Changing a small binder against ferrochelatase, one trial at a time

The target is ferrochelatase from Dictyobacter, in a sequence that may cover only one domain of the protein.

Target sequence: MANKHVGVMLMTYGSPATQEDIPAYIKNVYGGREPSEEVLTEFRRRYALIGGSPLIRITREQAQALEEELNTSSADGTTYHVTAGMRFSPPFVADMVPETASGAQSLVGIIMSPQYSRLL

The binder is a minibinder of 75 residues.

Starting binder sequence: MIITVNGVDQDVELIRDEDGNIIMSIVELDLTSDKEPPYLLQILAEGPDGLRVFVYEIYKNGDSYDVSEFTIDLN

Here is the predicted structure of the unmutated complex.
Amino acid sequence: MANKHVGVMLMTYGSPATQEDIPAYIKNVYGGREPSEEVLTEFRRRYALIGGSPLIRITREQAQALEEELNTSSADGTTYHVTAGMRFSPPFVADMVPETASGAQSLVGIIMSPQYSRLL
Amino acid sequence: MIITVNGVDQDVELIRDEDGNIIMSIVELDLTSDKEPPYLLQILAEGPDGLRVFVYEIYKNGDSYDVSEFTIDLN
Repeated sequence: MANKHVGVMLMTYGSPATQEDIPAYIKNVYGGREPSEEVLTEFRRRYALIGGSPLIRITREQAQALEEELNTSSADGTTYHVTAGMRFSPPFVADMVPETASGAQSLVGIIMSPQYSRLL
Repeated sequence: MIITVNGVDQDVELIRDEDGNIIMSIVELDLTSDKEPPYLLQILAEGPDGLRVFVYEIYKNGDSYDVSEFTIDLN
């Protein structure tokens, strides 16, 4: 009997990695439409107030920690591979699914902080 | 919660805070199923104008998977 293998993807909305990524990120969220200068100015202002976005790094670190915990705590020989995927910024969910699901009997999607604002 | 996309129903587990806001949702897909694709994976995002559902359709392709995506606004 083969042990079960489970793929887990931590999924979030995404964020721009740097100030330079902001116009392309918002355009992606808008489905290809260019953001107005007013939207760009306000998003840049909010982004600067929080000191940039640590979201991508934090989500990757959470995925690594969860993978270690699940494999350490596994009582029945189940193994886990945990990845991070984003809707609107790299690493994209669609790109990460093949790696996460490879060799797995099940794929679990966990959406973290699933809220959006009127700006986006 | 049951979400229906293109006639396919999927149960999505929602976790809410004390004020009723969705803070996490969980979907589990059985990749050993003999049923015809697609498998559905979704991001449910709650905002001031309702729910947005970001849908991923997953198809087996040999030893790998192909994914397509689209968005549904629920108002």

Every structure and every verdict on binding below was computed, and none was measured in a laboratory.

Trial 1 put proline in place of Ser25 and arginine in place of Tyr56, and the double mutant was predicted to be strongly affinity-reducing. The template therefore stayed as it was. Ser25 sits in the binder's third strand, where its backbone hydrogen-bonded with the backbone of the target's Ile111. Tyr56, in the fifth strand, lay against the target's Val93. In the new model neither replacement could be placed reliably, so their contacts can't be read. A likely reason is that proline fits poorly into a paired strand, while a charged arginine is a poor match for a nonpolar valine.

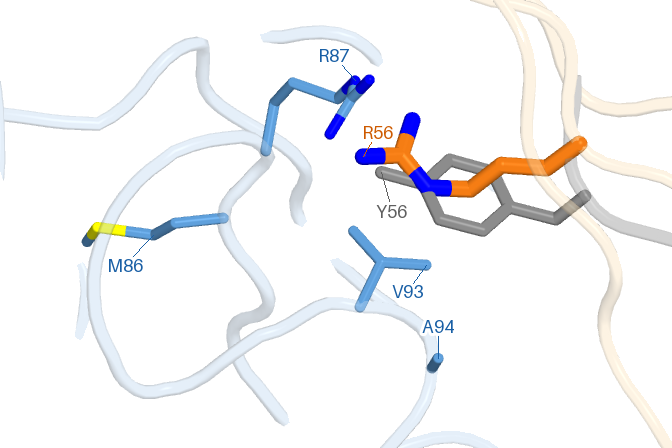
Close-up of arginine in place of Tyr56, with the old side chain in gray, the new one in orange and the target's Met86, Arg87, Val93 and Ala94 in blue. Only one of the repeated predictions is pictured each time, with dashes for its possible hydrogen bonds; the discussion ignores those that don't recur across predictions.

Trial 2 put isoleucine in place of Leu44 and tyrosine in place of Phe54. With both in place, the binder was predicted to show a gain in affinity over the template, so both were carried forward. Residue 44, in the fourth strand, made only slight contact with the target's Ile111 and Pro114, before and after. Residue 54, in the fifth strand, kept its ring against the target's Tyr13, Arg87 and Phe88. The one new contact came from the binder's unchanged Ile43, which now reached Arg87. So little moved that the contacts don't really explain the gain.

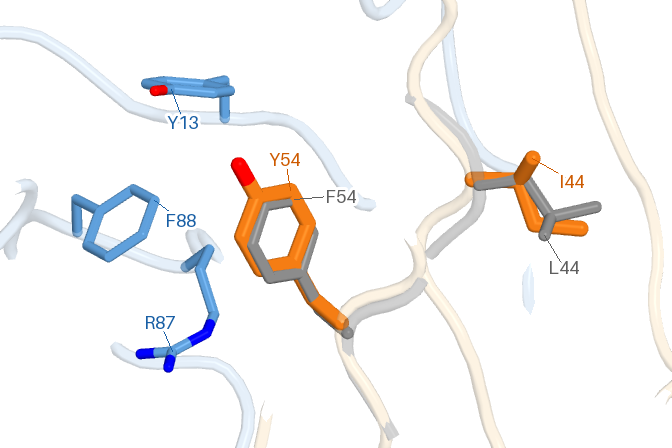
Close-up of tyrosine in place of Phe54 and isoleucine in place of Leu44, near the target's Tyr13, Arg87 and Phe88.

Trial 3 put isoleucine in place of Glu28, valine in place of Leu29 and methionine in place of Arg52. The triple variant was predicted to leave the binder less able to bind the target, and the template was kept. Ile28 still lay against the target's Val108, and Val29 kept both its backbone pairing and its side-chain contact with Leu107. The clearer loss was at position 52. Arg52 had rested on the target's Tyr116 and hydrogen-bonded through its side chain to the backbone of Leu120, whereas Met52 made no lasting contact. The binder's Glu46 also lost its backbone pairing with Pro114 and Tyr116. Methionine's side chain can't replace arginine's hydrogen bonds, which may have contributed, though three changes came together.

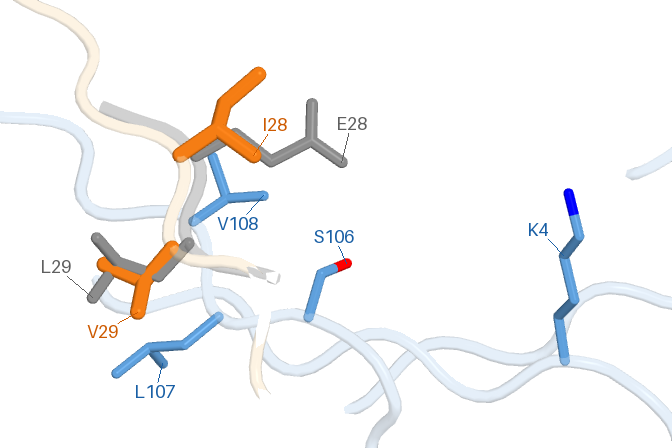
Close-up of valine in place of Leu29 and isoleucine in place of Glu28, near the target's Lys4, Ser106, Leu107 and Val108.

Trial 4 put alanine in place of Ser25 and leucine in place of Tyr54. Set against the template, the variant's predicted binding was inferior, and neither change was kept. Ala25 still made the backbone hydrogen bond with the target's Ile111. Leu54 held on to Arg87 but lost Tyr13 and Phe88. Leucine has no aromatic ring to set against those two aromatic residues, which may be why the design slipped, although the alanine can't be ruled out as a cause.

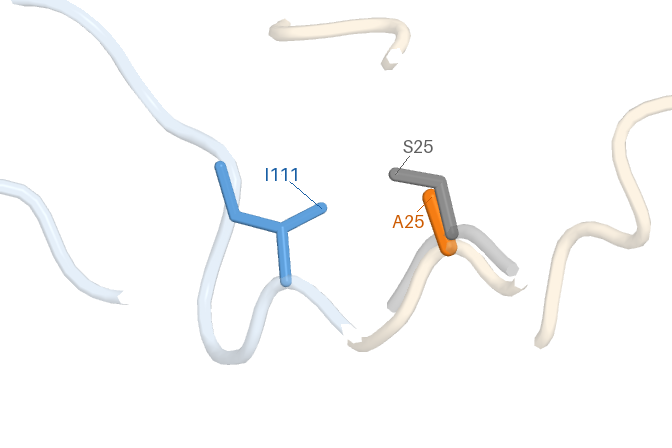
Close-up of alanine in place of Ser25, near the target's Ile111.

Trial 5 put valine in place of Gln42 and lysine in place of Gly47. Relative to the template, the two changes were predicted to make a better binder of the target, and both were carried forward. Residue 42, in the fourth strand, made only slight contact with the target's Met11 and Ile111, whichever side chain it carried. Lys47 settled against Tyr116, which Gly47 had scarcely met. Yet nearby contacts disappeared: Glu46 lost its backbone pairing with Pro114, Pro48 moved off Arg118, and Asp49 lost its salt bridge with Arg118. With one contact gained and several lost, the model doesn't show plainly where the improvement came from.

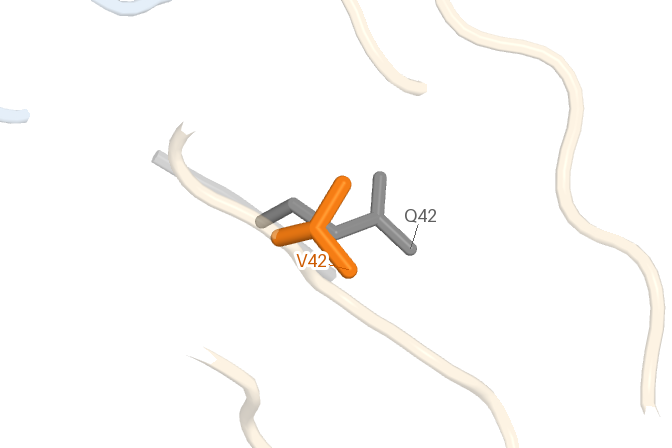
Close-up of valine in place of Gln42, with no target residue close enough to be drawn.

Trial 6 put isoleucine in place of Glu28, serine in place of Phe70 and glutamate in place of Thr71. With these changes the binder was predicted to grip the target about the same, and the template was left alone. Ile28 again lay against the target's Val108. Phe70 had made no lasting contact, and Ser70 only brushed Arg87. At position 71, in the sixth strand, threonine's hydrogen bond to Arg87 became a salt bridge from glutamate. Opposite charges suit each other there, but Ile22 and Ile26 lost their contacts with Pro114 and Ile110, which may have offset any benefit.

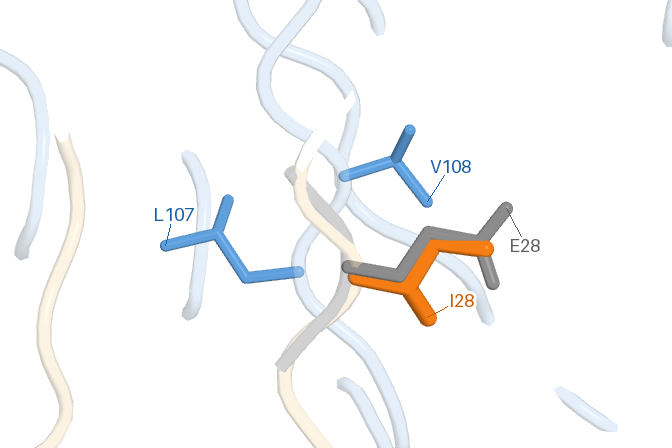
Close-up of isoleucine in place of Glu28, near the target's Leu107 and Val108.

Trial 7 put tyrosine in place of Leu29 and arginine in place of Lys47, a pair predicted to be strongly affinity-reducing. The template stayed. Tyr29 kept the backbone pairing with the target's Leu107, but its side chain no longer rested on that residue. Arg47 gave up Lys47's contact with Tyr116 for a faint one with Leu120. Elsewhere, Ile22, Ile26 and Tyr56 lost contacts with Pro114, Ile110 and Ala94. Tyrosine is bulkier and more polar than leucine, so it may have suited the spot beside Leu107 poorly.

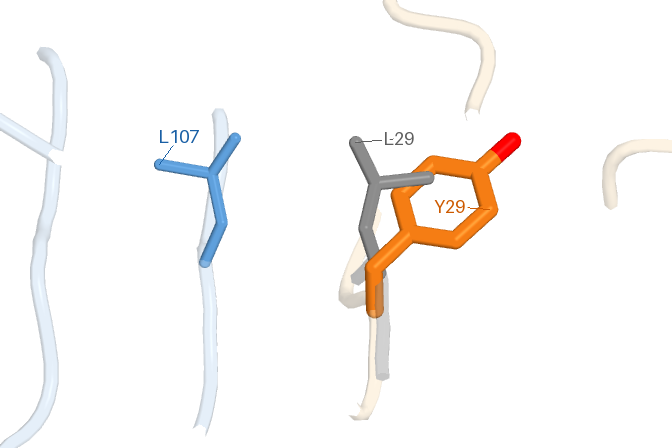
Close-up of tyrosine in place of Leu29, near the target's Leu107.

Trial 8 put leucine in place of Lys47 and phenylalanine in place of Glu69. With them, the binder was predicted to show parity in affinity with the template, which went on unchanged. Leu47 lost the contact with the target's Tyr116. In the sixth strand, Glu69 had formed a salt bridge with Arg87, and Phe69 instead lay against Arg87 and Ala94. The level result suggests that this salt bridge was not essential in the model.

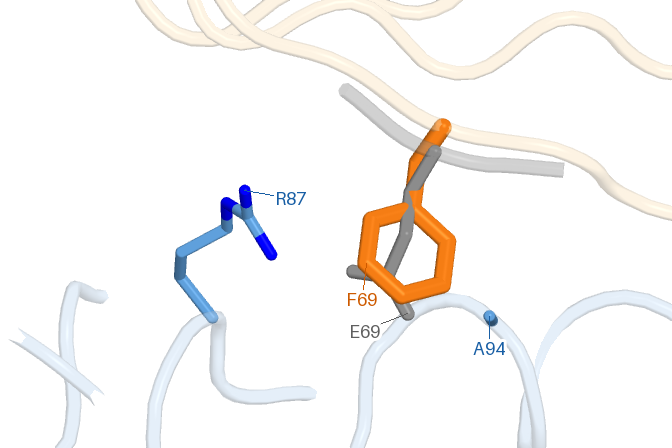
Close-up of phenylalanine in place of Glu69, near the target's Arg87 and Ala94.

Trial 9 put lysine in place of Glu46 and proline in place of Val67. The variant was predicted to leave the binder far less able to bind the target, so neither change was kept. Residue 46 was only lightly engaged, with Tyr116 before and with Pro114 and Tyr116 after. Val67, in the sixth strand, had lain against the target's Ala94 and Val97, while Pro67 turned up against Arg87. Tyr65 also lost Ala101, and Glu69 lost its salt bridge with Arg87. Proline tends to disturb strands, which could account for losses on both sides of it, though the lysine came along too.

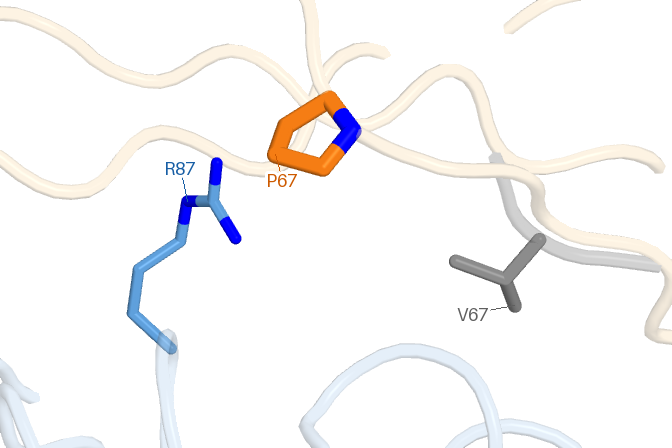
Close-up of proline in place of Val67, with the old binder laid onto the new pose, near the target's Arg87.

Trial 10 put glycine in place of Ile26 and phenylalanine in place of Leu29. Compared with the template, its binding was predicted to be inferior, and the template held. Ile26 had rested on the target's Ile110, but Gly26 left only faint contacts with Gly109, Ile110 and Ile111. Phe29 kept both the backbone pairing and the side-chain contact with Leu107. Met24 also lost Ile110. Glycine has no side chain to cover a nonpolar residue, a plausible reason for the drop, but the phenylalanine may have played a part.

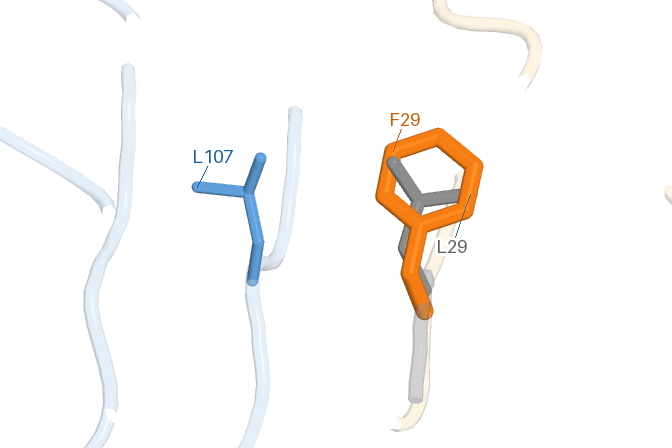
Close-up of phenylalanine in place of Leu29, near the target's Leu107.

Trial 11 put isoleucine in place of Leu41 and tyrosine in place of Arg52. Relative to the template, these changes were predicted to make a poorer binder of the target, and they were dropped. Ile41, in the fourth strand, still rested on the target's Met11. Arg52, by now only grazing Tyr116, gave way to a tyrosine with no lasting contact. Tyr56 moved from Ala94 to Met11, and Ile26 lost Ile110. These shifts were mixed, and they don't single out a cause.

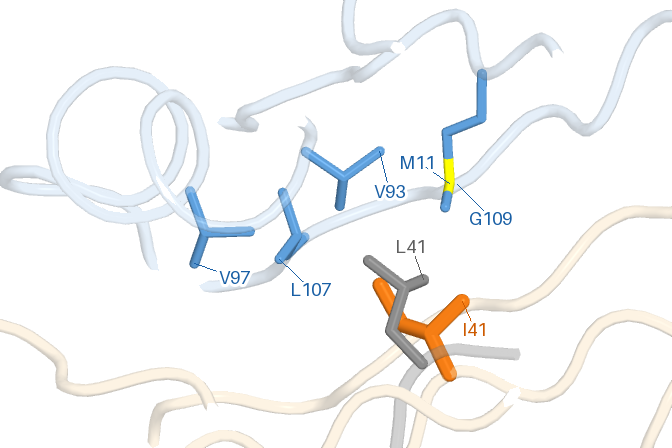
Close-up of isoleucine in place of Leu41, near the target's Met11, Val93, Val97, Leu107 and Gly109.

Trial 12 put isoleucine in place of Thr32 and proline in place of Glu69. The binder was predicted to grip the target about as well as before, and the template did not change. Residue 32, in a loop, lay against the target's Gln105 with either side chain. Pro69 lost the salt bridge with Arg87 and only skimmed it. Once more, losing that charge pair came with no predicted penalty.

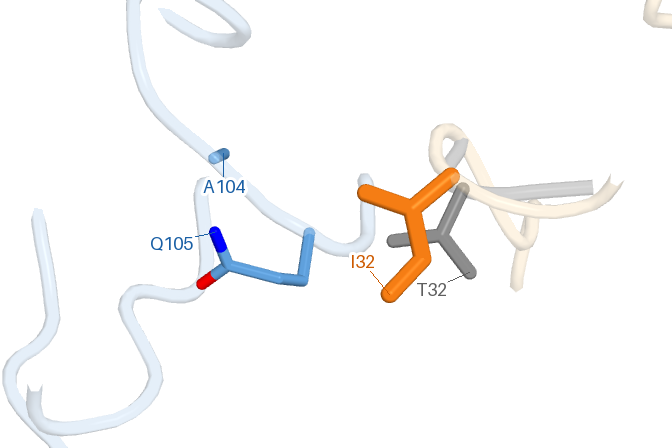
Close-up of isoleucine in place of Thr32, near the target's Ala104 and Gln105.

Trial 13 put aspartate in place of Glu46 and phenylalanine in place of Tyr54, and the double mutant was predicted to be affinity-neutral. The template remained. Asp46 lost the faint contact with the target's Tyr116, and Lys47 came away from Tyr116 as well. Phe54 kept Tyr13, Arg87 and Phe88 and added Leu120. This suggests that the aromatic ring at position 54 mattered more than tyrosine's hydroxyl.

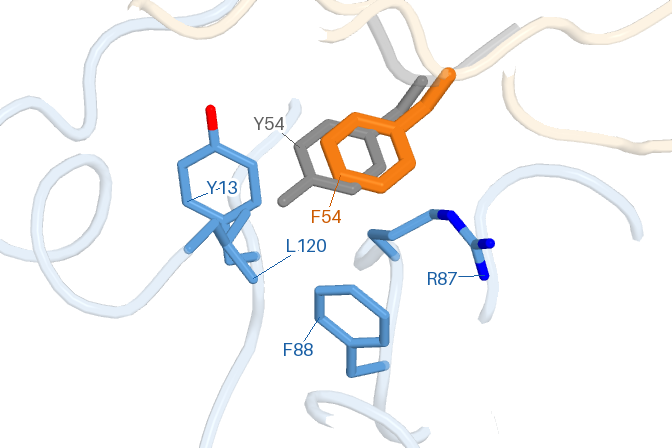
Close-up of phenylalanine in place of Tyr54, near the target's Tyr13, Arg87, Phe88 and Leu120.

Trial 14 put arginine in place of Met24 and serine in place of Thr32. After both changes the binder was predicted to show parity in affinity with the template, so they were not adopted. Arg24, in the third strand, left the target's Ile110 and lay along Met112. Ser32 gave up its side-chain contact with Gln105 but gained a backbone hydrogen bond with it. A long arginine side chain can still cover a nonpolar neighbor, which may be why the exchange cost nothing.

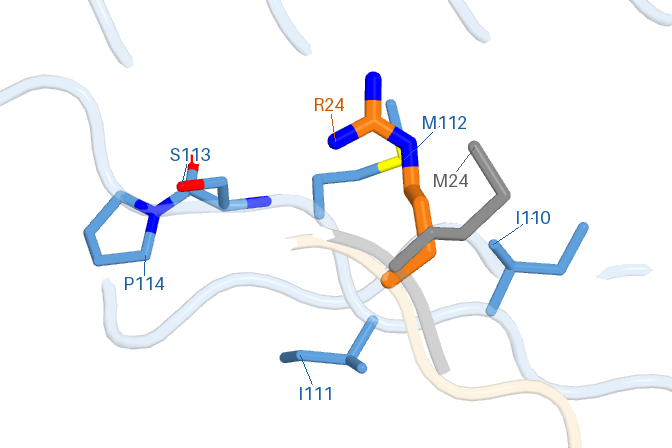
Close-up of arginine in place of Met24, near the target's Ile110, Ile111, Met112, Ser113 and Pro114.

Trial 15 put arginine in place of Met24, arginine in place of Thr32 and methionine in place of Ile43. The variant was predicted to leave the binder better able to bind the target, and all three changes were carried forward. Arg24 again lay along the target's Met112, while Arg32 met Gln105 only lightly. Ile43, in the fourth strand, had touched Met11, Tyr13 and Ile111. Met43 kept all three and added Thr12 and Arg87, and the neighboring Ile44 gained a backbone hydrogen bond to Tyr13. Methionine's longer side chain may have helped by reaching more of the target, but the trial doesn't separate it from the two arginines.

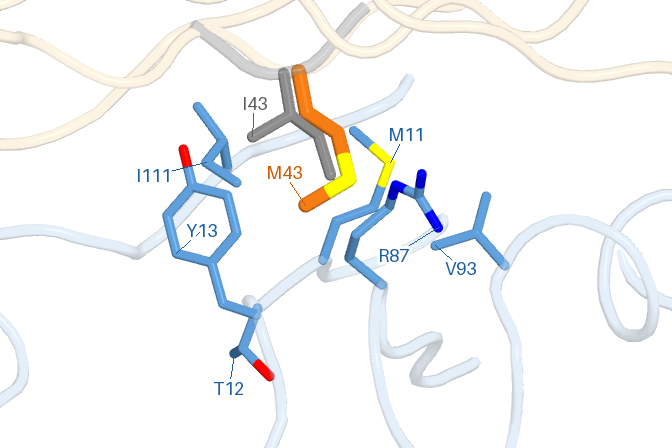
Close-up of methionine in place of Ile43, near the target's Met11, Thr12, Tyr13, Arg87, Val93 and Ile111.

Trial 16 put methionine in place of Arg24 and glutamine in place of Val42, returning both positions to their starting residues. Against the template, the variant's predicted binding was inferior, and Arg24 and Val42 stayed. Met24 touched both Ile110 and Met112 on the target, more than Arg24 had. Gln42 made slight contact with Met11 and Ile111, where Val42 had grazed only Met11. The contacts grew slightly while the predicted binding fell, so they don't explain the result.

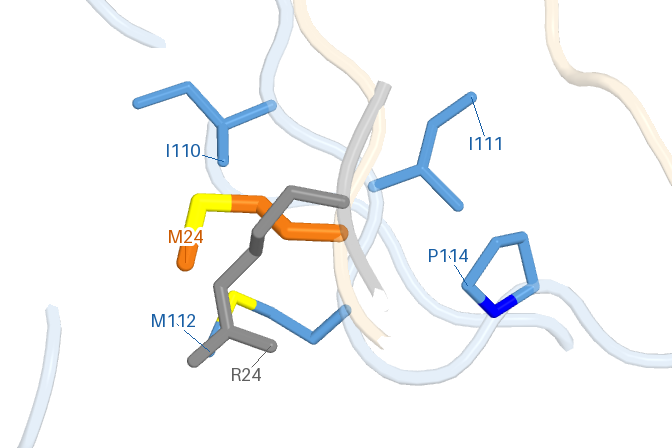
Close-up of methionine in place of Arg24, near the target's Ile110, Ile111, Met112 and Pro114.

Trial 17 put serine in place of Glu28 and isoleucine in place of Leu29. Relative to the template, this was predicted to be an equivalent binder of the target, and the template was kept. Ser28 had only faint contact with the target's Leu107 and Val108, less than Glu28 had made with Val108. Ile29 preserved both the backbone pairing and the side-chain contact with Leu107. Isoleucine is as nonpolar as leucine and similar in size, which fits the level result.

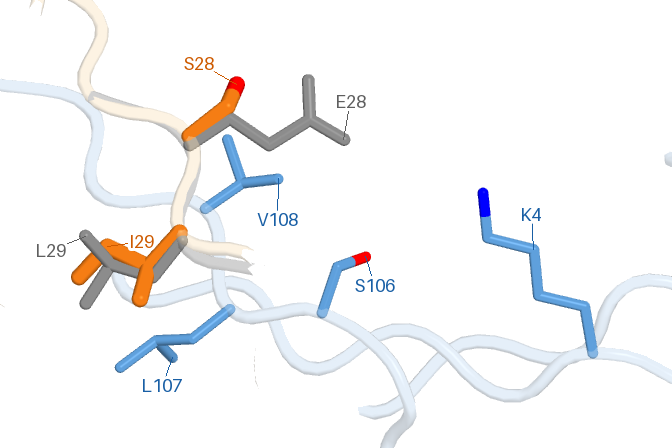
Close-up of isoleucine in place of Leu29 and serine in place of Glu28, near the target's Lys4, Ser106, Leu107 and Val108.

Trial 18 put valine in place of Ile23, asparagine in place of Leu29 and arginine in place of Leu31. With these changes the binder was predicted to grip the target much worse, and none was kept. Residue 23 was lightly engaged either way. Asn29 kept its backbone pairing with the target's Leu107 but lost the side-chain contact. Leu31, in a loop, had touched Ala101, Ala104, Gln105, Ser106 and Leu107. Arg31 kept the backbone pairing and side-chain contact with Gln105, and its side chain hydrogen-bonded to the backbone of Ala101 and Ala104, but its other contacts went. Polar side chains probably suit this largely nonpolar patch poorly.

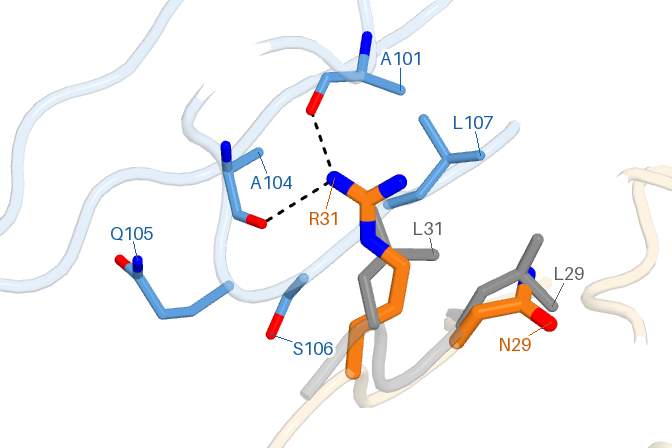
Close-up of arginine in place of Leu31 and asparagine in place of Leu29, near the target's Ala101, Ala104, Gln105, Ser106 and Leu107.

Trial 19 put threonine in place of Leu29 and aspartate in place of Glu69, and the pair was predicted to be affinity-reducing. The template stood. Thr29 kept the backbone pairing with the target's Leu107 and lost the side-chain contact. Asp69 only grazed Arg87, without the salt bridge. Threonine is smaller and more polar than leucine, a likely handicap beside Leu107, and aspartate's shorter side chain may not have reached Arg87 as well.

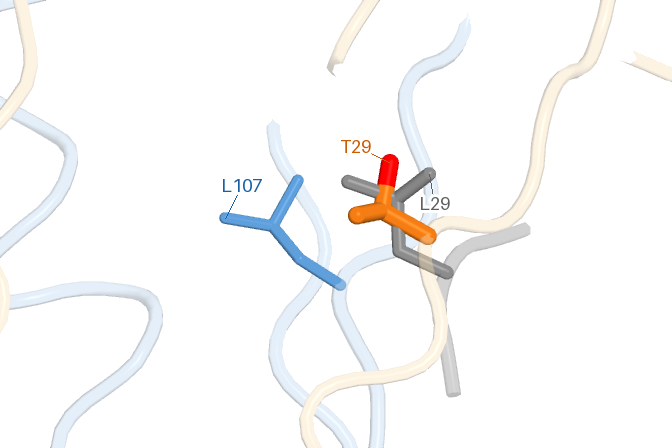
Close-up of threonine in place of Leu29, near the target's Leu107.

That was the last trial, and the template from trial 15 finished as the best design. It carries Arg24, Arg32, Val42, Met43, Ile44, Lys47 and Tyr54, and it was predicted to bind far better than the starting binder.

Final binder sequence: MIITVNGVDQDVELIRDEDGNIIRSIVELDLRSDKEPPYLLVMIAEKPDGLRVYVYEIYKNGDSYDVSEFTIDLN

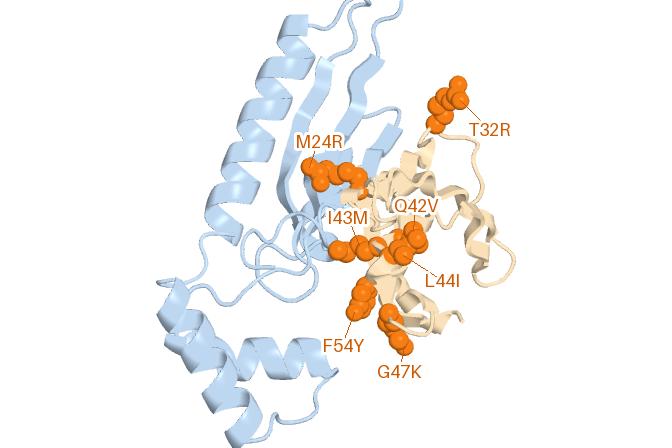
The whole final complex, with the target in pale blue, the binder in pale orange and the side chains that differ from the start as orange spheres.

What the predictions favor for this target is a binder strand paired with the target's strand from Leu107 to Ile111, with nonpolar side chains beside it. Binder residues 25, 27 and 29 make that pairing through their backbones. Position 29 seems to want leucine or isoleucine: every trial with valine, phenylalanine, tyrosine, asparagine or threonine there fell, though always with other changes present. Leu31 covers a largely nonpolar patch from Ala101 to Leu107, and Ile26 covers Ile110. Arginine at 31 and glycine at 26 both appeared in losing trials.

Around the target's Tyr13, Arg87 and Phe88, an aromatic residue at position 54 is favored, and tyrosine and phenylalanine look close to interchangeable. Met43 reaches the same area and Met11. Tyr56, Ile58, Tyr65 and Val67 line the nonpolar helix face formed by Val93, Ala94, Val97 and Ala101. Ile58 and Tyr65 were never varied, so their importance is inferred from contacts alone.

Other positions look more forgiving. Glu28 gave way to isoleucine or serine in level trials, and Glu69 to phenylalanine or proline, so its salt bridge with Arg87 appears helpful at most. Arg24 is compatible with the best design, but its own contribution was never isolated.

The predictions advise against proline at 25 or 67, arginine at 56, and polar side chains at 29 or 31. Since every trial combined changes, these are leanings, best tested one change at a time.